Student: We have two chains to work with. The target is a periplasmic heavy metal sensor from Campylobacterota, possibly only one domain of it: MLKKSKYLLSAALLGLLVSFTPASQLEAAPMKKGSKPFLIQNPNLPHLTMLVKKMWDSKELALTPKQKKELLQVRKQTLSSVMGLKKKIMPLEQKIAKLSQQGVAPQELKSLVDKVASYKAQATMTHLQCIYDTKKILSKEQLRTLLHK
The starting binder is a 72-residue minibinder: MSDDDRDFFQMMIRQLEQRVKDNMTPRMAEIFRELRRAVERGGEGSVERIKDLFLELHDEMAENNLDVGEFL

The predicted pose of the binder on its target:
């Protein structure tokens, strides 16, 4: 009785099991709550405001009182702008979803989709402006500290 | 504050409470109470106070390693 071919199949099966470990991590990777971000997710476009907040009172970052005041204004303006865009985006997305569930053809949704896309582009521009304004307030040494820490 | 603003802020409060639900700190809970009171009052300056409270909530969420989403 030659079971040697079954051992070779078992070795191939072990290879598949090893790949399943990474695949199970990939397959089981959940969609995050709020997993519909309308901002670009890229490590070269960091959320600088969160990085600055984490080191707000650190001696290493050494924010001055003037810098803290200016950074807070950038954060408030950015929040206000993004909140205003979310207020416009959310009802449009809900309307698109409702019409789609009712079987409306995608071509008939184009104007709504285009409007949502325009608001999401404005949100991206707001994020880029926030990064730009934050970098202008910080010294080059402070920025290096935030991005390489 | 307009009825549209009030409805929007109430929706944002509900979404953020759900996001922090199992990770609510006493400070977050106080900020949510302050948010609800400010929305209910709705007088002059309430929108600016609400925005300041959302910024404070963002800071508290970030200190607790919670995802703050697109608008926080």
Where do they meet?

Tutor: The target offers a surface made mostly of helix, with methionines and leucines (Met50, Leu79, Met83, Met90) set among basic residues (Lys53, Arg75, Lys76, Lys86, Lys87). Nearby loops add Lys33, Pro37, Phe38 and His47. The binder meets it with helix 1, helix 3 and its C-terminal tail. At the start, binder Asp5 pairs with target Lys87, Asp52 with Lys76 and Asp59 with Arg75, while Phe8, Phe9, Met12, Phe54 and Phe71 all touch Met83. Both the structures and the effects on binding are computed, not measured, and may be mistaken.

Student: The first candidate is Glu48→Asp/Lys51→Leu, both on binder helix 3. What happens?

Tutor: The predicted effect is positive, and this becomes the baseline. Glu48 had only a marginal contact with target Lys76; Asp48 forms a salt bridge with it. Lys51 hydrogen-bonded to Ser80, whereas Leu51 lies against Leu79 and Ser80. A plausible reason is that leucine suits a greasy neighbor in a basic area better than another positive charge does, but the pair was tested together, so neither mutation earns the credit alone.

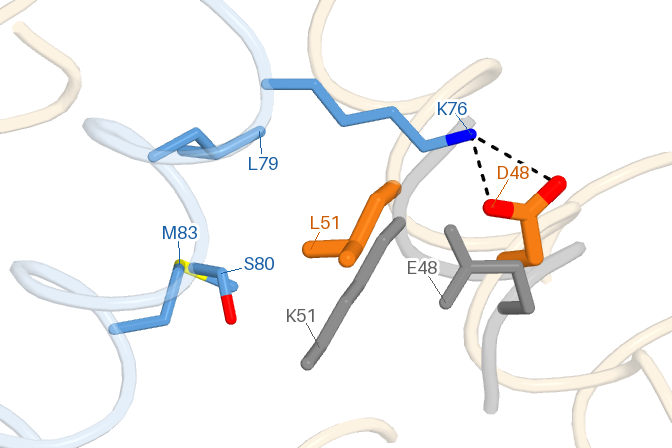
Lys51→Leu and Glu48→Asp in close-up, with the old side chains gray, the new ones orange, and the target's Lys76, Leu79, Ser80 and Met83 blue. In every panel, a dashed line is a polar contact in that particular model; the text counts only contacts that most of the models share.

Student: Next is Leu72→His, at the very end of the binder's tail.

Tutor: It is predicted to be neutral, so the baseline stays. Leu72 made slight contacts with target Leu39, His47, Thr49 and His127. His72 hydrogen-bonds to His47 and also touches Met50. The contacts look richer, yet they don't explain why nothing is gained.

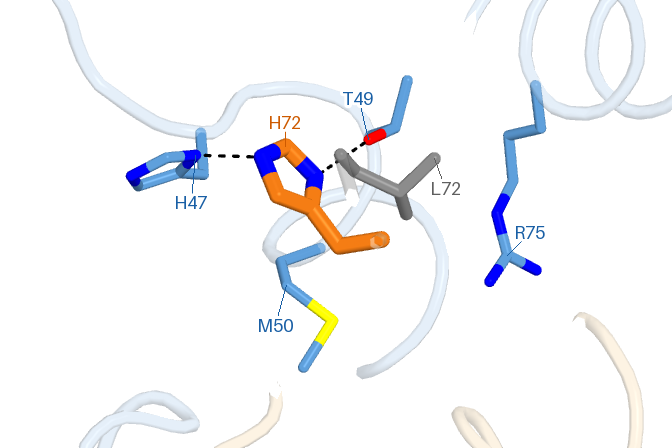
Leu72→His, with the old binder laid onto the new pose and target residues His47, Thr49, Met50 and Arg75 drawn.

Student: What about Leu55→Glu/Phe71→Trp, one on helix 3 and one in the tail?

Tutor: Computed binding goes down sharply, and the candidate is dropped. Glu55 gains a salt bridge with target Arg75, and Trp71 touches both Leu79 and Met83 where Phe71 reached only Leu79. But the whole pose shifts: Asp48 loses its salt bridge with Lys76, and Leu51 its contact with Leu79. The new contacts probably don't repay those losses. Which mutation causes the shift can't be told.

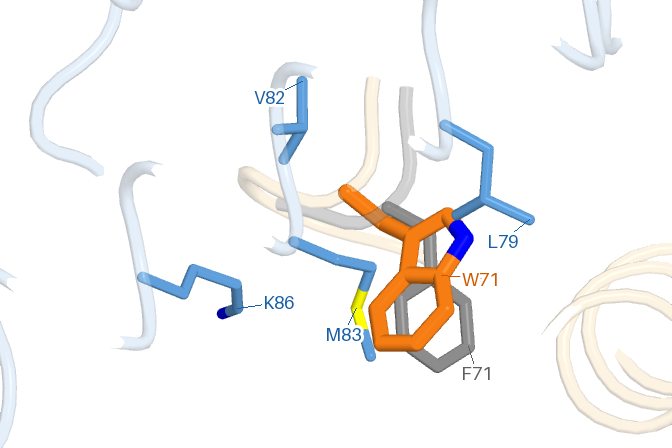
Phe71→Trp in close-up, with target residues Leu79, Val82, Met83 and Lys86.

Student: Then Phe9→Tyr, on helix 1?

Tutor: No real change is predicted, and the baseline holds. Phe9 rests against target Met83, and so does Tyr9. The aromatic ring is kept, and the added hydroxyl finds no recorded partner, which would fit a neutral result.

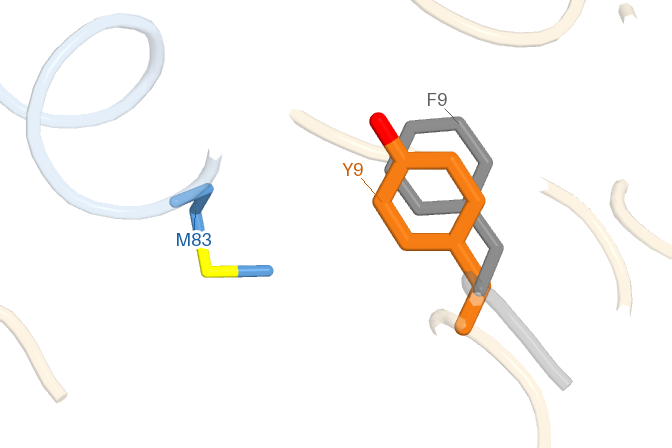
Phe9→Tyr in close-up, beside the target's Met83.

Student: Now Asp48→Tyr/Glu70→Ile, on helix 3 and in the tail.

Tutor: This one is predicted to be deleterious, so it isn't kept. Asp48 gives up its salt bridge with target Lys76, and Tyr48 finds no lasting contact. Glu70 had a salt bridge with Lys86 and lay against Pro37; Ile70 only grazes Gly34 and Lys86. Two negative charges facing lysines are gone, which likely hurts, though the shares can't be separated.

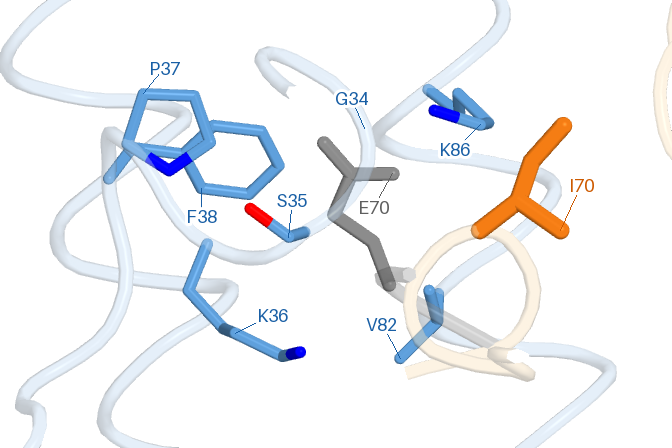
Glu70→Ile in close-up, with target residues Gly34, Ser35, Lys36, Pro37, Phe38, Val82 and Lys86.

Student: Does a different pair, Asp59→Glu/Glu70→Tyr, fare any differently?

Tutor: No, computed binding again goes down, and the baseline is unchanged. Glu59 keeps the salt bridges that Asp59 had with target Lys53 and Arg75. Tyr70 swaps the Lys86 salt bridge for contacts with His47, Thr78 and Val82 and a hydrogen bond to Thr49. Losing the charge opposite Lys86 may be the cost, but the longer side chain at 59 can't be cleared.

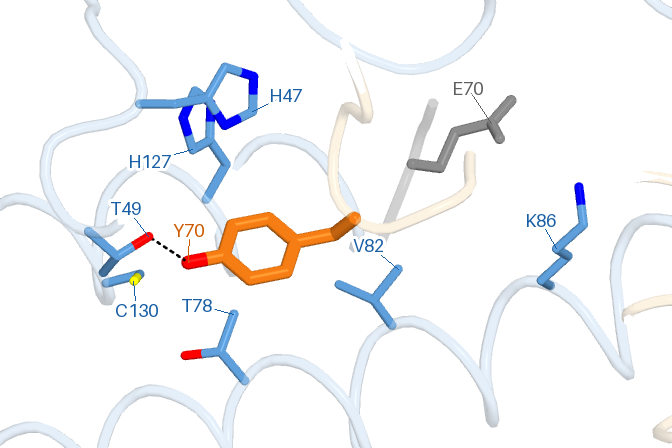
Glu70→Tyr in close-up, with target residues His47, Thr49, Thr78, Val82, Lys86, His127 and Cys130.

Student: Asp67→Glu is a small step in the loop after helix 3. Does it matter?

Tutor: It is predicted to be neutral and isn't carried forward. Asp67 had only slight contact with target Gly34 and Ser35, and Glu67 has none that lasts. The negative charge is preserved and little contact was at stake, so a flat result seems reasonable.

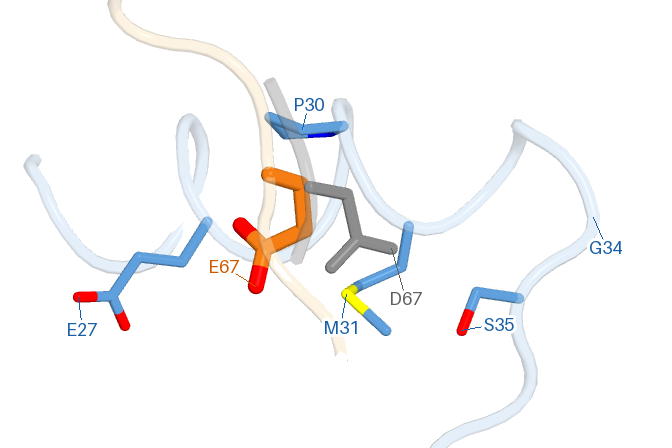
Asp67→Glu in close-up, with target residues Glu27, Pro30, Met31, Gly34 and Ser35.

Student: And Phe54→Tyr/Gly69→Tyr, on helix 3 and in the tail?

Tutor: The predicted effect is close to nil, so the baseline stays. Tyr54 touches target Met83 just as Phe54 did. Gly69 had no lasting contact, while Tyr69 reaches His47 and Met50 and hydrogen-bonds to Thr49. Those additions bring no predicted gain, and the contacts don't say why.

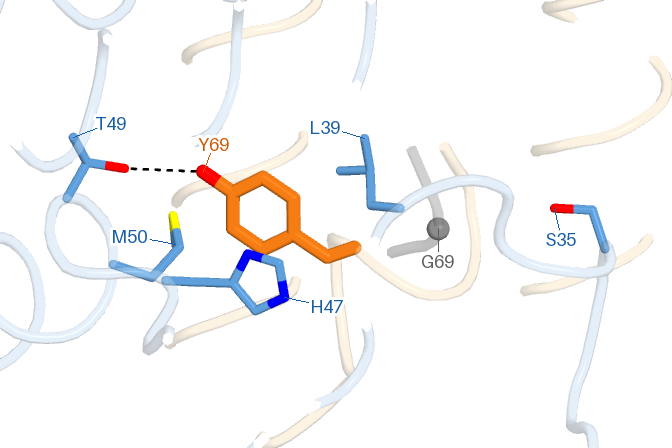
Gly69→Tyr in close-up, with target residues Ser35, Leu39, His47, Thr49 and Met50.

Student: Next comes Met12→Trp/Asp48→Gln, on helices 1 and 3.

Tutor: The predicted effect is negative, and the candidate is set aside. Trp12 touches the same target residues as Met12, namely Met83 and Lys86. Gln48, however, loses the salt bridge with Lys76, and Asp52's bridge to that lysine goes too. Gln15 gains a hydrogen bond to Lys86, evidently not enough. Neutral glutamine can't replace the charge of aspartate, a likely part of the story, but the bulky tryptophan may contribute.

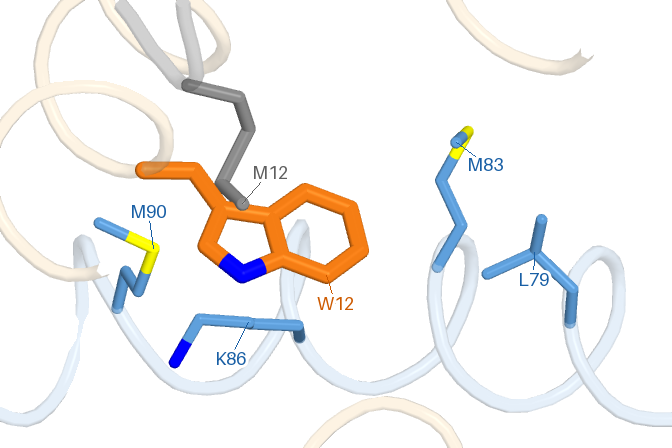
Met12→Trp in close-up, with target residues Leu79, Met83, Lys86 and Met90.

Student: Phe8→Val/Gln15→Trp puts both mutations on helix 1. What is the outcome?

Tutor: A large drop in computed binding, so the baseline stands. Phe8 spans target Met83, Lys86 and Lys87; Val8 keeps only Lys87. Gln15 lightly touched Lys86 and Met90, and Trp15 sits against Ser35 instead. Valine is probably too small to cover what phenylalanine covered, though Trp15 could share the blame.

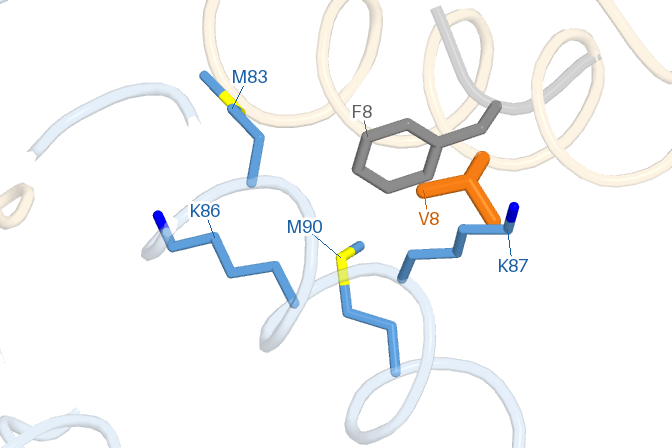
Phe8→Val in close-up, with target residues Met83, Lys86, Lys87 and Met90.

Student: Gln15→Arg changes that helix 1 position alone, and adds a positive charge.

Tutor: It is predicted to be beneficial, and it becomes the new baseline. Arg15 rests against target Met90, where Gln15 had only slight contact. It also sits near Lys86, a like charge that should be unfavorable. The long hydrocarbon part of arginine may suit the methionine. In the tail, the backbones of Glu70 and Leu72 gain hydrogen bonds to Lys86 and His127.

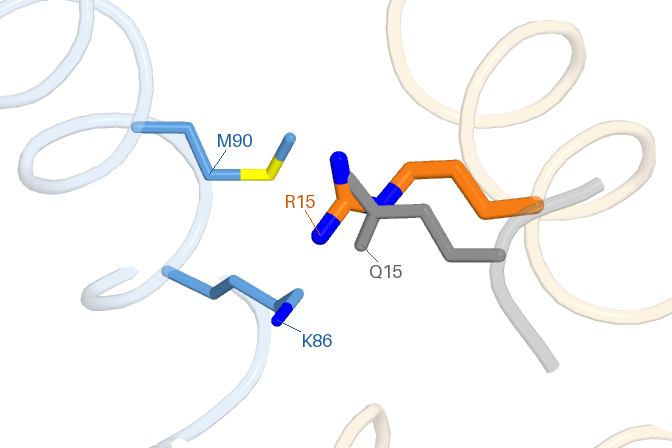
Gln15→Arg in close-up, with target residues Lys86 and Met90.

Student: From that baseline, Phe71→Arg/Leu72→Asn changes two neighbors in the tail.

Tutor: Computed binding falls steeply, and the pair is rejected. Phe71 lightly touched target Leu79 and Val82; Arg71 turns to His47. Leu72 lay against Val82 and Lys86, and Asn72 has only a faint contact with Lys33. The pose shifts, and Glu70 loses its salt bridge with Lys86. Swapping two nonpolar side chains for polar ones likely loosens the tail, but the mutations can't be told apart.

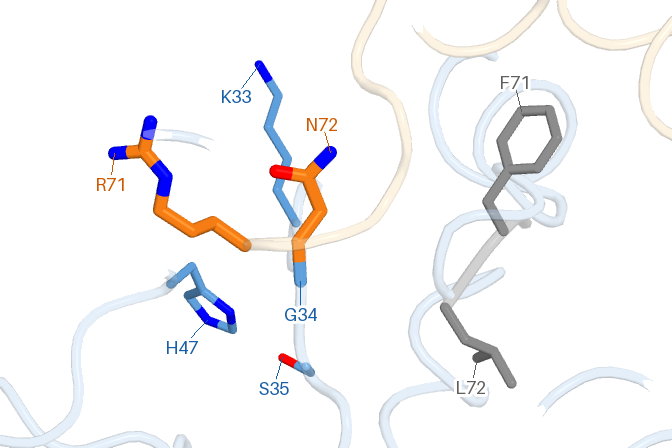
Leu72→Asn and Phe71→Arg, with the old binder laid onto the new pose and target residues Lys33, Gly34, Ser35 and His47 drawn.

Student: Asp59→Tyr stands alone on helix 3. Can an aromatic ring serve there?

Tutor: The prediction is strongly negative, so Asp59 stays. Tyr59 still touches target Lys53 and Arg75, but the salt bridges Asp59 made with both are gone. With two positive charges nearby, the lost negative charge is the likely reason.

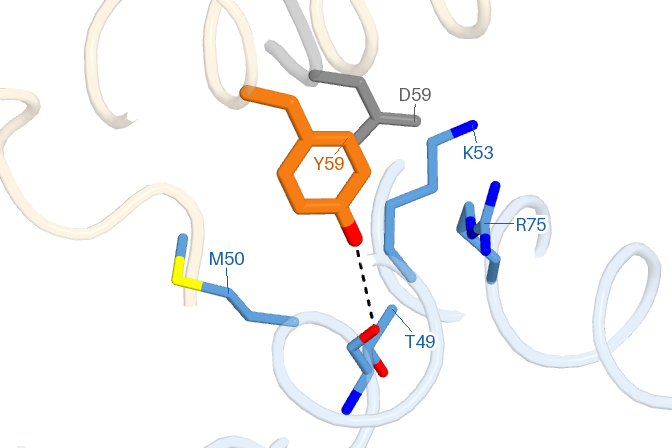
Asp59→Tyr in close-up, with target residues Thr49, Met50, Lys53 and Arg75.

Student: And Leu51→Gly, also alone on helix 3?

Tutor: It is predicted to be highly deleterious, and the baseline keeps Leu51. That leucine covers target Lys76, Leu79 and Ser80, while Gly51 has no lasting contact. Glycine has no side chain to fill the space, and it can also make a helix more flexible.

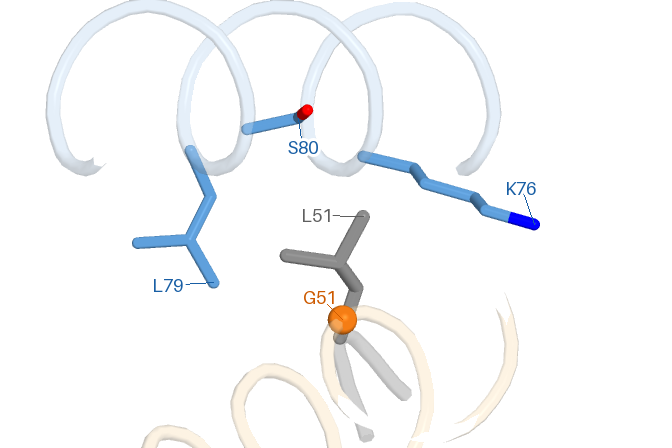
Leu51→Gly in close-up, with target residues Lys76, Leu79 and Ser80.

Student: Asp67→Leu returns to the loop after helix 3, this time with a greasy side chain.

Tutor: Computed binding goes down, and the mutation isn't kept. Asp67 only brushed target Lys33 and Gly34, and Leu67 has no lasting contact. The pose shifts, and Glu70 loses its salt bridge with Lys86. Since Asp67→Glu was neutral, the loss of negative charge near lysines is a reasonable suspect.

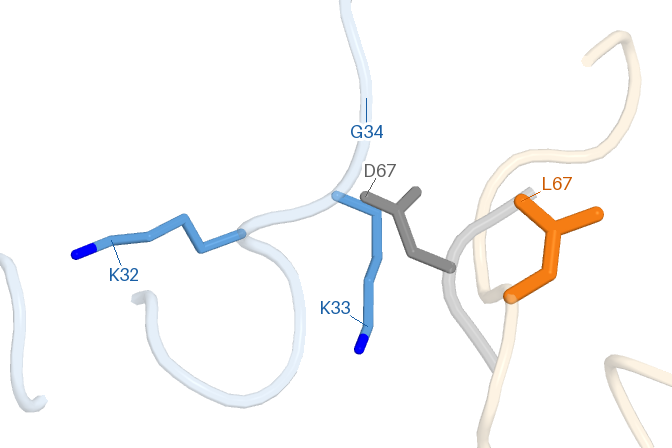
Asp67→Leu in close-up, with target residues Lys32, Lys33 and Gly34.

Student: What does Asp48→Asn/Gly69→Gln do?

Tutor: The predicted effect is negative, leaving the baseline as it was. Asn48 still hydrogen-bonds to target Lys76 but can't form the salt bridge of Asp48. Gln69 trades a slight contact with Lys36 for one with Phe20. The pose also shifts, and Glu70's salt bridge with Lys86 disappears. The missing charge at 48 may matter, but Gln69 can't be ruled out.

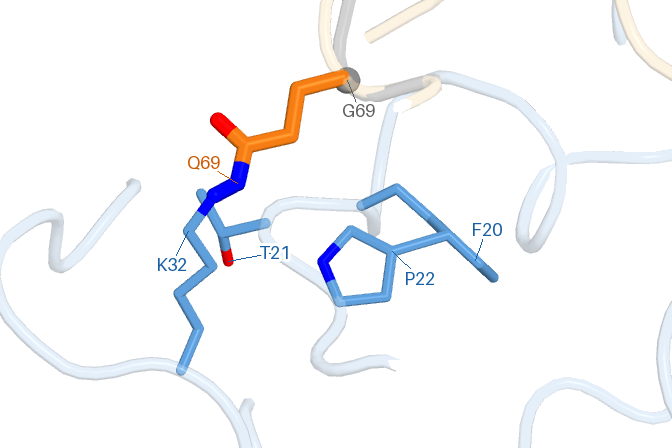
Gly69→Gln, with the old binder laid onto the new pose and target residues Phe20, Thr21, Pro22 and Lys32 drawn.

Student: His58→Glu/Leu72→His brings back the earlier tail mutation beside a new one on helix 3.

Tutor: This candidate is predicted to be beneficial and becomes the baseline. Glu58 keeps His58's contact with target Met50 and adds a salt bridge with Arg75. His72 exchanges contacts with Val82 and Lys86 for a hydrogen bond to His47. Because Leu72→His was neutral before, Glu58's new charge pairing may be the main help, but that earlier test used a different baseline.

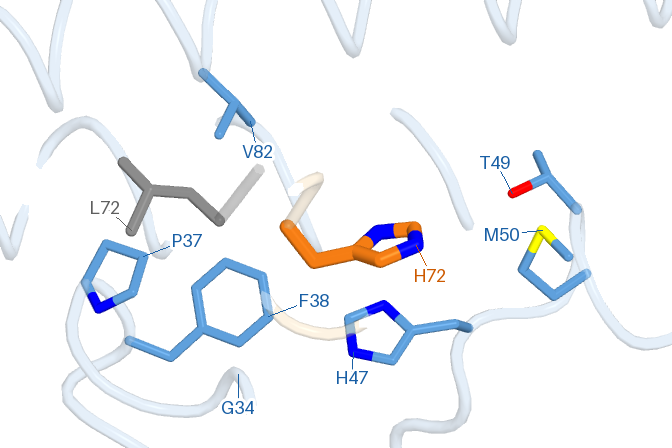
Leu72→His in close-up, with target residues Gly34, Pro37, Phe38, His47, Thr49, Met50 and Val82.

Student: Last, Asn64→Arg, near the end of helix 3?

Tutor: It is predicted to be neutral, so the baseline stands. Neither Asn64 nor Arg64 has a lasting contact with the target, which fits the flat result. His72's hydrogen bond to His47 is lost, apparently at little cost.

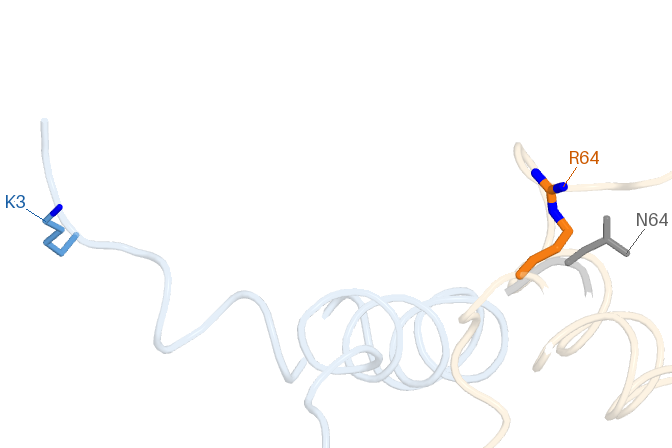
Asn64→Arg in close-up, with target residue Lys3.

Student: So which design finishes on top?

Tutor: The one carrying Gln15→Arg, Glu48→Asp, Lys51→Leu, His58→Glu and Leu72→His, with computed binding far above the start: MSDDDRDFFQMMIRRLEQRVKDNMTPRMAEIFRELRRAVERGGEGSVDRILDLFLELEDEMAENNLDVGEFH

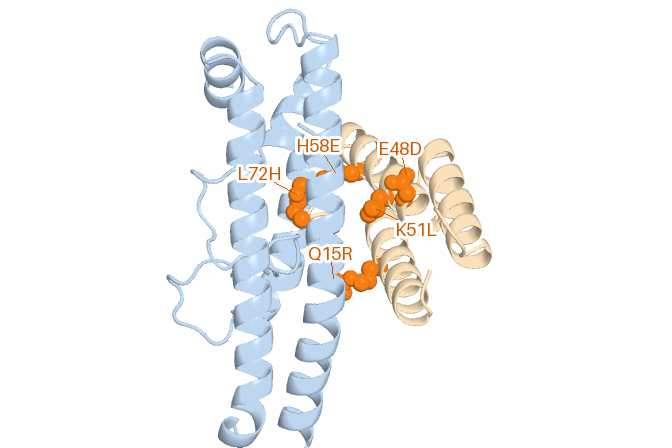
The whole final complex, with the target pale blue, the binder pale orange, and the side chains that differ from the start as orange spheres.

Student: What does this target want from a binder?

Tutor: The predictions favor negative charges on helix 3 facing the target's basic residues: Asp48 and Asp52 toward Lys76, and Glu58 and Asp59 toward Arg75, with Asp59 also reaching Lys53. Asp59 has the clearest support, since tyrosine alone there was costly. At 48, tyrosine, glutamine and asparagine all came in weaker pairs, so the case is consistent but not isolated. In the tail, Glu70 pairs with Lys86, and both pairs that replaced it did worse. Position 67 tolerates glutamate but not leucine.

Between those charges, the surface favors nonpolar side chains. Leu51 against Leu79 is well supported, because glycine alone was very damaging. Phe8 and Met12 near Met83, Leu55 by Leu79, and Phe71 in the tail look worth keeping, though each was changed only alongside another mutation. Tyrosine is tolerated at 9 and apparently at 54. Arg15 against Met90 shows that one positive charge can be accepted when its side chain also has a nonpolar surface to rest on.

What to avoid, then, is neutralizing the acids that face lysine or arginine, shrinking the side chains that cover the greasy patches, and judging a mutation by its new contacts alone: several candidates gained contacts with no predicted benefit.